Engineer: A tryptophan sits on a strand of our target, the bacterial ribosomal silencing factor RsfS, and a small helical binder lies across it.

The target sequence is MTIEPEAVAEALAAAALSLNATDVVILDMRELVDYTDLFVLCTARNRRHVQAMADEIRQIGKRELDLPCAGIEGLPAARWVLVDFESVVVHIFDAPLRAFYNLDGLWADAPRLEIPQVEGSAEDKDERFPEPFGA

The starting binder is SAEELKEYFYDFLAYAYIILKRQLKFIRKAINNGDSEERIERLLRQFEKTAERFNEKAEILAEIIEEAEEEEEEEEED

Analyst: That is the target's Trp80. Every structure and binding outcome here is a prediction from modelled complexes, not a measurement. Each trial is compared with the reference, the best design so far.

Engineer: In the binder's first helix, Tyr8 rests on target Pro96, Leu97 and Phe100; in its second, Leu61 meets Phe100. Do aspartate in place of Tyr8 and tyrosine in place of Leu61 favour binding?

Analyst: They strongly disfavour it in the prediction, and no reliable pose emerges. A charge probably suits this greasy patch poorly, though either replacement could be responsible.

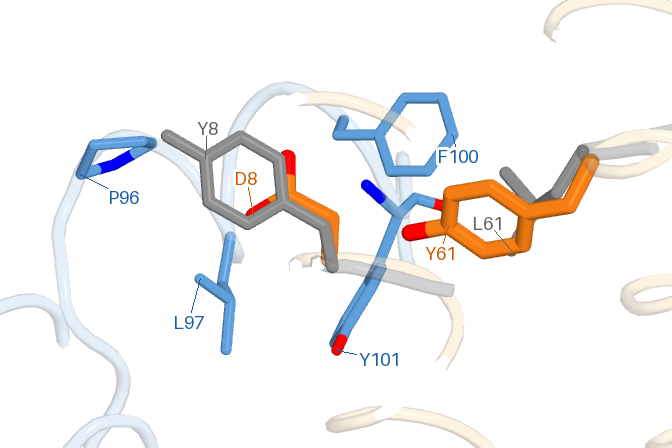
Aspartate 8 and tyrosine 61 are overlaid on the reference pose near Pro96, Leu97, Phe100 and Tyr101, with old side chains gray, new ones orange and target residues blue. The close-ups each come from a single predicted structure, whose polar contacts are dashed; some don't hold up in repeat predictions, and the text doesn't count them.

Engineer: Binder Phe47 has no lasting target contact. Does leucine in place of Phe47 improve binding?

Analyst: No, it is predicted to be roughly neutral. Leucine also stays clear of the target.

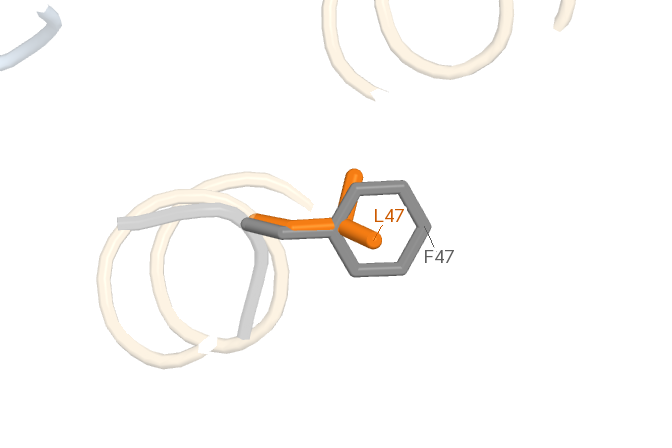
Leucine replaces Phe47, with no target residue near enough to draw.

Engineer: Binder Asp11 forms a salt bridge with target Arg79 and touches Leu97. With phenylalanine in place of Asp11, is binding tighter or looser?

Analyst: Tighter, as modelled, so this becomes the reference. The ring lies against target Ala77 and Arg79, and a backbone hydrogen bond to Trp80 survives. Covering that loop apparently outweighs the lost salt bridge.

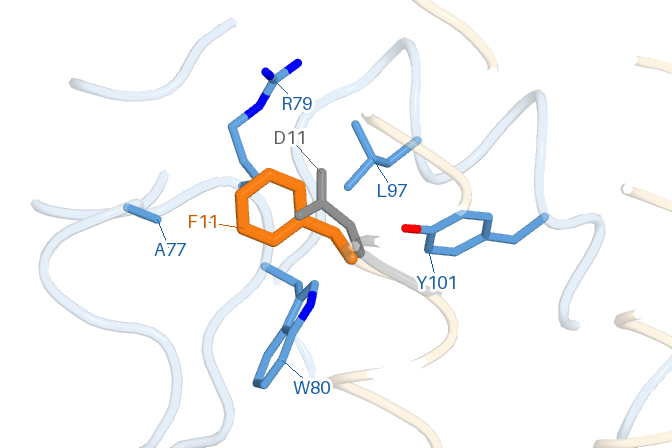
Phenylalanine replaces Asp11 near Ala77, Arg79 and Trp80.

Engineer: Binder Ile18 contacts target Glu73 and Trp80, while Arg39 pairs with target Asp34. Do alanine in place of Ile18 and tyrosine in place of Arg39 favour binding?

Analyst: They are predicted to favour it, and both carry forward. Ala18 keeps the same neighbours, Tyr39 leans on Asp34, and binder Lys21 gains a salt bridge to Glu73. A smaller side chain may let the helix settle, but the credit cannot be divided.

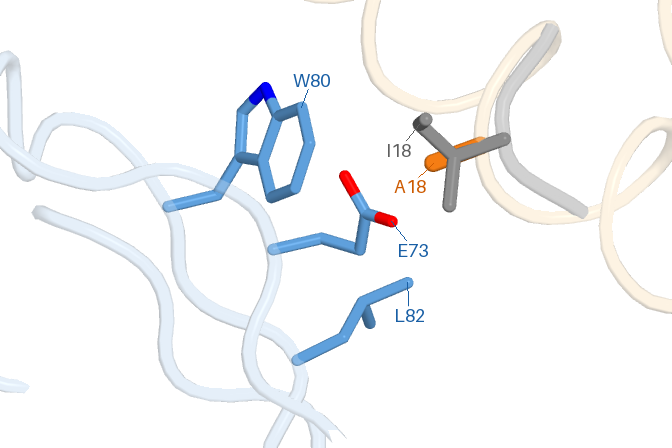
Alanine replaces Ile18 near Glu73, Trp80 and Leu82.

Engineer: Binder Gln46 hydrogen-bonds to target Asp34's backbone; Arg53 touches Trp107 and pairs with Asp109. Do histidine in place of Gln46 and glutamine in place of Arg53 improve binding?

Analyst: No, predicted binding is far worse, with no dependable pose. Glutamine cannot form that salt bridge, and histidine may miss the hydrogen bond, so the second helix could lose its hold.

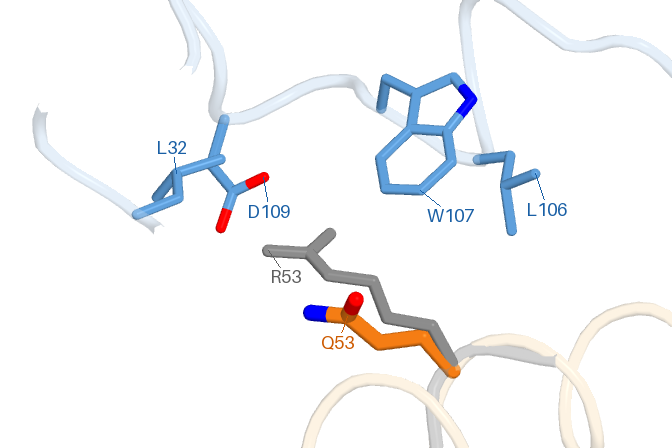
Glutamine in place of Arg53 is overlaid on the reference pose near Leu106, Trp107 and Asp109.

Engineer: Binder Phe12 lies against target Tyr101, and Arg42 pairs with Asp34. With aspartate in place of Phe12 and tyrosine in place of Arg42, is binding tighter or looser?

Analyst: Much looser in the prediction, and the binder's placement is uncertain. Losing aromatic packing, losing the charge pair, or both could explain it.

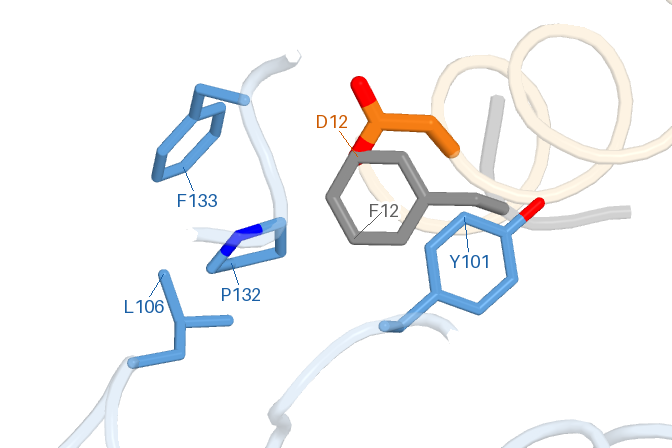
Aspartate replaces Phe12 near Tyr101 and Leu106.

Engineer: Binder Glu7 now forms a salt bridge with target Arg79. Does aspartate in place of Glu7 favour binding or disfavour it?

Analyst: Neither, the prediction suggests. The shorter acid still reaches Arg79.

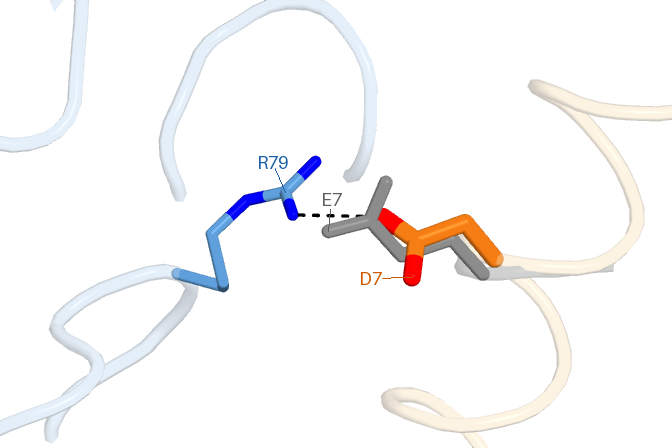
Aspartate replaces Glu7 beside Arg79.

Engineer: Binder Leu5 touches target Phe100, and Tyr8 covers Arg79, Pro96, Leu97 and Phe100. Do phenylalanine in place of Leu5 and tryptophan in place of Tyr8 improve binding?

Analyst: No, computed binding is about the same. Both rings meet Phe100, and tryptophan keeps Pro96 and Leu97 but not Arg79. The patch seems to accept extra bulk without rewarding it.

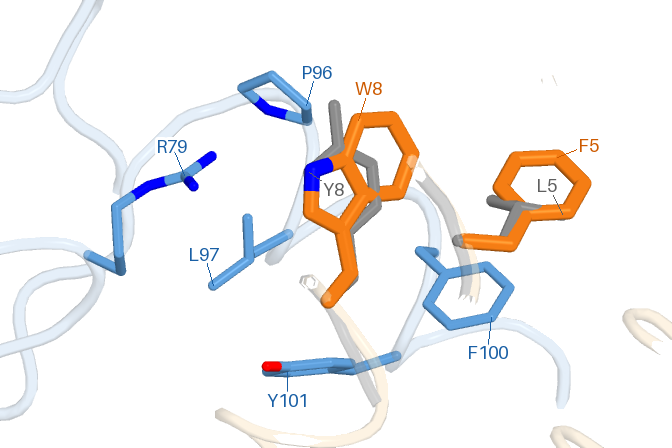
Phenylalanine 5 and tryptophan 8 appear near Pro96, Leu97 and Phe100.

Engineer: Binder Ala14 touches target Trp80. Tyr15 nestles among Trp80, Leu82, His91 and Phe93, hydrogen-bonding to His91. With phenylalanine in place of Ala14 and methionine in place of Tyr15, is binding tighter or looser?

Analyst: Far looser, as predicted. Methionine shifts toward target Glu73 and Gly74, losing His91 and Phe93, while Phe14 only grazes Gly74. The pocket probably misses tyrosine's ring and hydroxyl, though bulk at 14 may contribute.

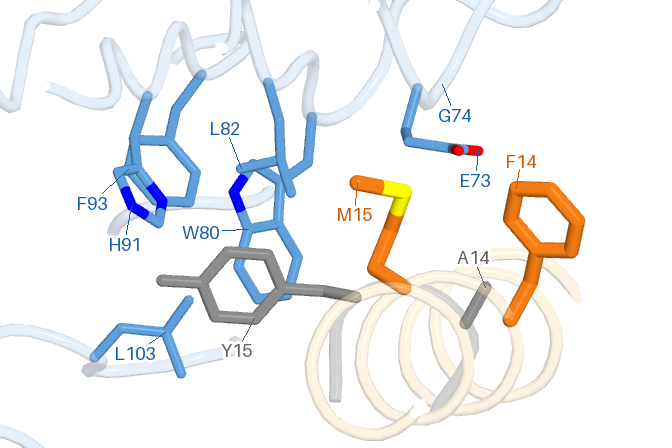
Phenylalanine 14 and methionine 15 appear near Gly74, Trp80, Leu82 and His91.

Engineer: Binder Lys57 hydrogen-bonds to the backbone of target Tyr101 and Asn102 and touches Leu106; binder Glu77 has no stable contact. Do glutamine in place of Lys57 and glycine in place of Glu77 favour binding?

Analyst: They do in the prediction, and both join the reference. Gln57 keeps only the Tyr101 bond, Gly77 stays unengaged, and binder Tyr15 gains a hydrogen bond to target Trp107. A neutral amide may fit better here, but neither replacement is tested alone.

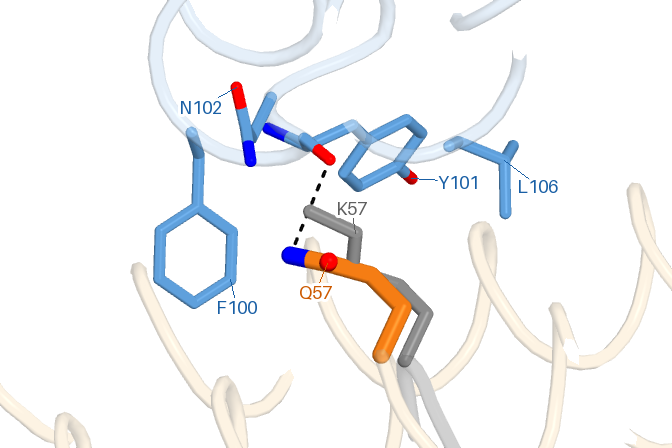
Glutamine replaces Lys57 near Tyr101, Asn102 and Leu106.

Engineer: Binder Ala14 now just brushes target Trp80. Does glutamate in place of Ala14 improve binding?

Analyst: No, it is modelled as roughly neutral. Glutamate also hardly meets Trp80, so its charge may remain in solvent.

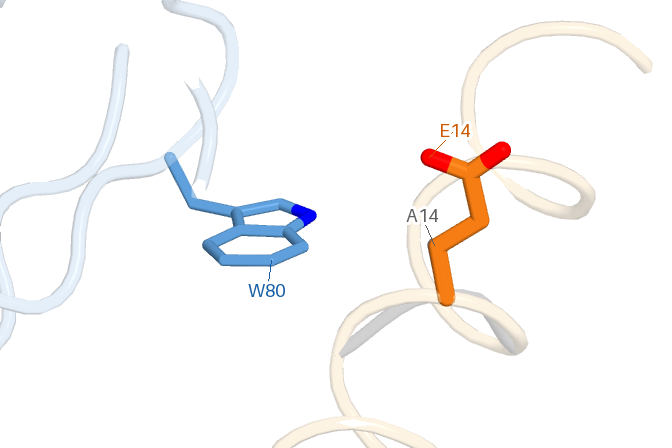
Glutamate replaces Ala14 near Trp80.

Engineer: Binder Glu7 pairs with target Arg79, and Ile64 rests on Phe100. With lysine in place of Glu7 and methionine in place of Ile64, is binding tighter or looser?

Analyst: Looser, by the prediction. Methionine still meets Phe100, but lysine finds no partner. Since aspartate is tolerated at 7, the charge reversal is the likelier cause.

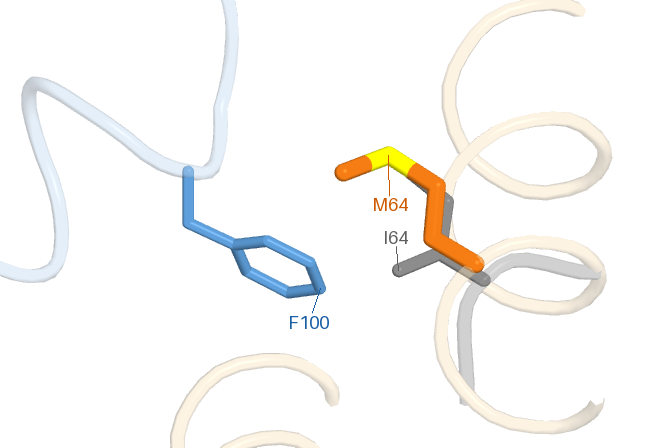
Methionine replaces Ile64 beside Phe100.

Engineer: Binder Arg53 lies on target Leu106 and Trp107 and pairs with Asp109. Does lysine in place of Arg53 favour binding or disfavour it?

Analyst: Neither, as computed. Lysine loses the packing but keeps the salt bridge, suggesting that charge matters more here.

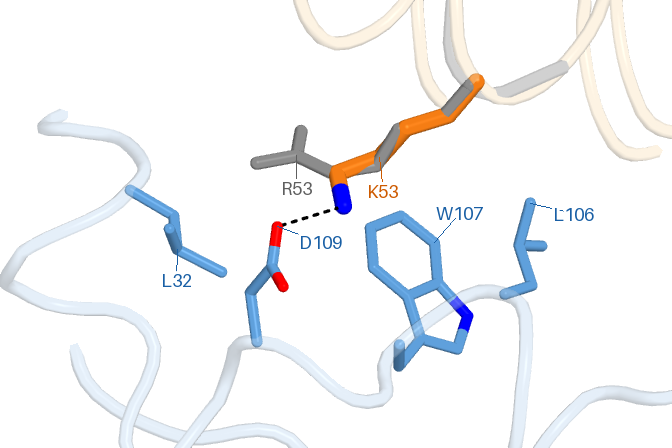
Lysine replaces Arg53 near Leu106, Trp107 and Asp109.

Engineer: Binder Tyr39 and Leu43 both press on target Asp34, the tyrosine also hydrogen-bonding to it. Do histidine in place of Tyr39 and lysine in place of Leu43 improve binding?

Analyst: No, predicted binding is worse. Lysine gains a salt bridge to Asp34, but histidine loses contact and binder Gln46 loses a hydrogen bond to that aspartate. The new charge pair apparently fails to compensate.

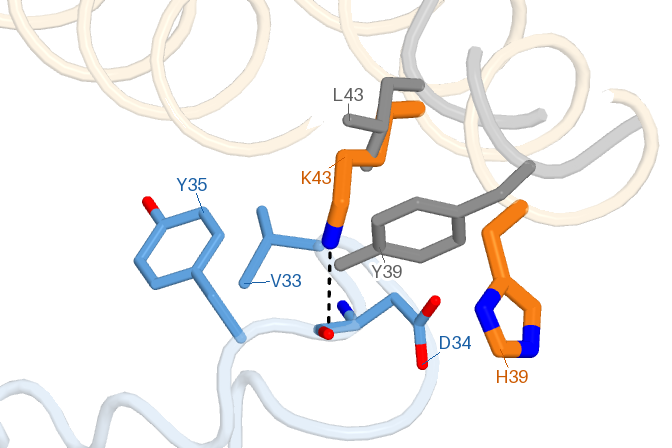
Histidine 39 and lysine 43 appear near Val33, Asp34 and Tyr35.

Engineer: Binder Ile19 skims target Tyr35, Phe39, Leu82, His91 and Trp107. With methionine in place of Ile19, is binding tighter or looser?

Analyst: Neither; it is expected to bind about as well. Methionine nestles against all but Tyr35, yet binder Tyr39 loses its hydrogen bond to Asp34 and nearby packing slips. Gains and losses may cancel.

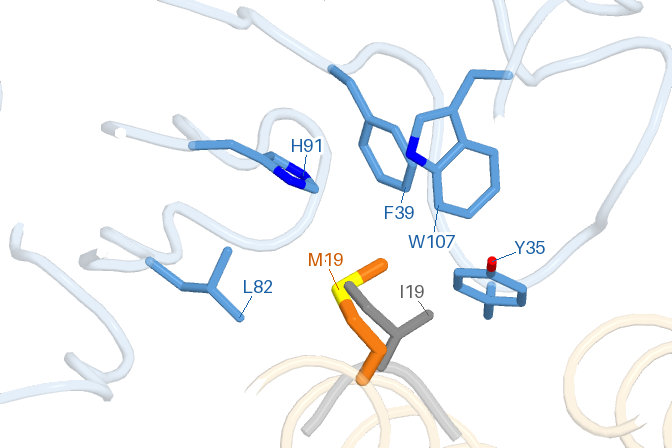
Methionine replaces Ile19 near Phe39, Leu82, His91 and Trp107.

Engineer: In its pocket, binder Tyr15 hydrogen-bonds to target His91 and Trp107, while Ile64 touches Phe100. Do histidine in place of Tyr15 and histidine in place of Ile64 favour binding?

Analyst: They strongly disfavour it in the model. His15 bonds to His91 and Tyr101 but loses Trp107 and Leu103, and His64 leaves Phe100. The smaller ring may underfill the pocket, though either loss could matter.

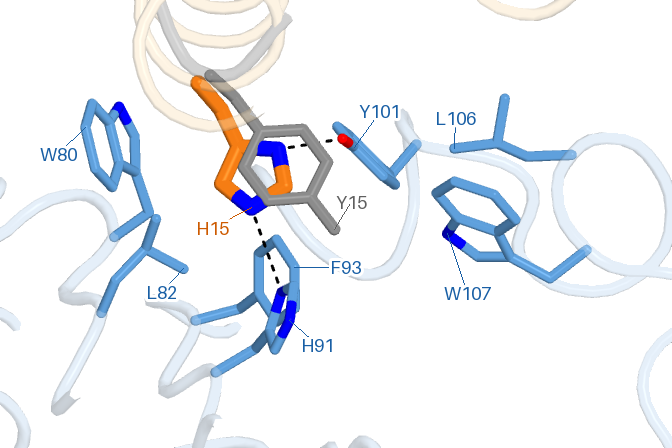
Histidine replaces Tyr15 near Trp80, His91, Tyr101 and Trp107.

Engineer: Binder Phe9 only grazes target Phe100. Does tyrosine in place of Phe9 improve binding?

Analyst: No, the predicted effect is roughly neutral. Tyrosine stays just as peripheral.

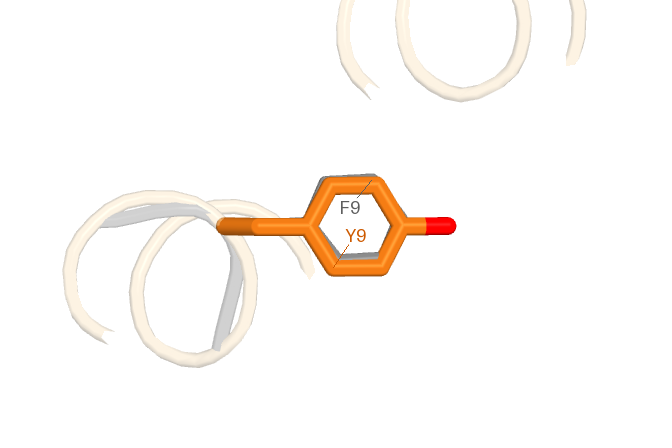
Tyrosine replaces Phe9, with no target residue close enough to draw.

Engineer: Which design comes out best, and what does this target want?

Analyst: The best carries Phe11, Ala18, Tyr39, Gln57 and Gly77, and is predicted to bind far better than the start, with a confident interface.

Its sequence is SAEELKEYFYFFLAYAYAILKRQLKFIRKAINNGDSEEYIERLLRQFEKTAERFNEQAEILAEIIEEAEEEEEEEEGD

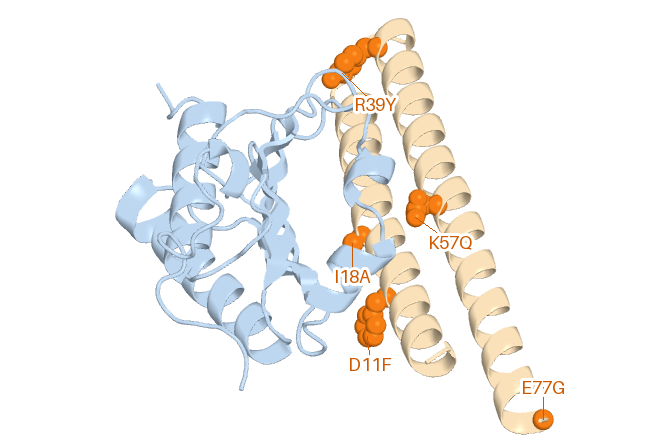
The final complex shows the target in pale blue, the binder in pale orange and the changed side chains as orange spheres.

Analyst: The predictions favour tyrosine at binder position 15, filling the pocket beside target Trp80 and bonding to His91 and Trp107. They favour aromatics at 8, 11 and 12, and hydrophobic side chains at 5, 61 and 64 around target Phe100. They also favour an acid at 7 for Arg79, a positive charge at 53 for Asp109, and binder Tyr39, Arg42, Leu43 and Gln46 around Asp34, along with alanine at 18 and glutamine at 57.

They argue against acids at 8 or 12, a positive charge at 7, and trading away Tyr15 or the partners of Asp34. Much of this rests on paired replacements, so only the gain from Phe11 can be credited to a single change.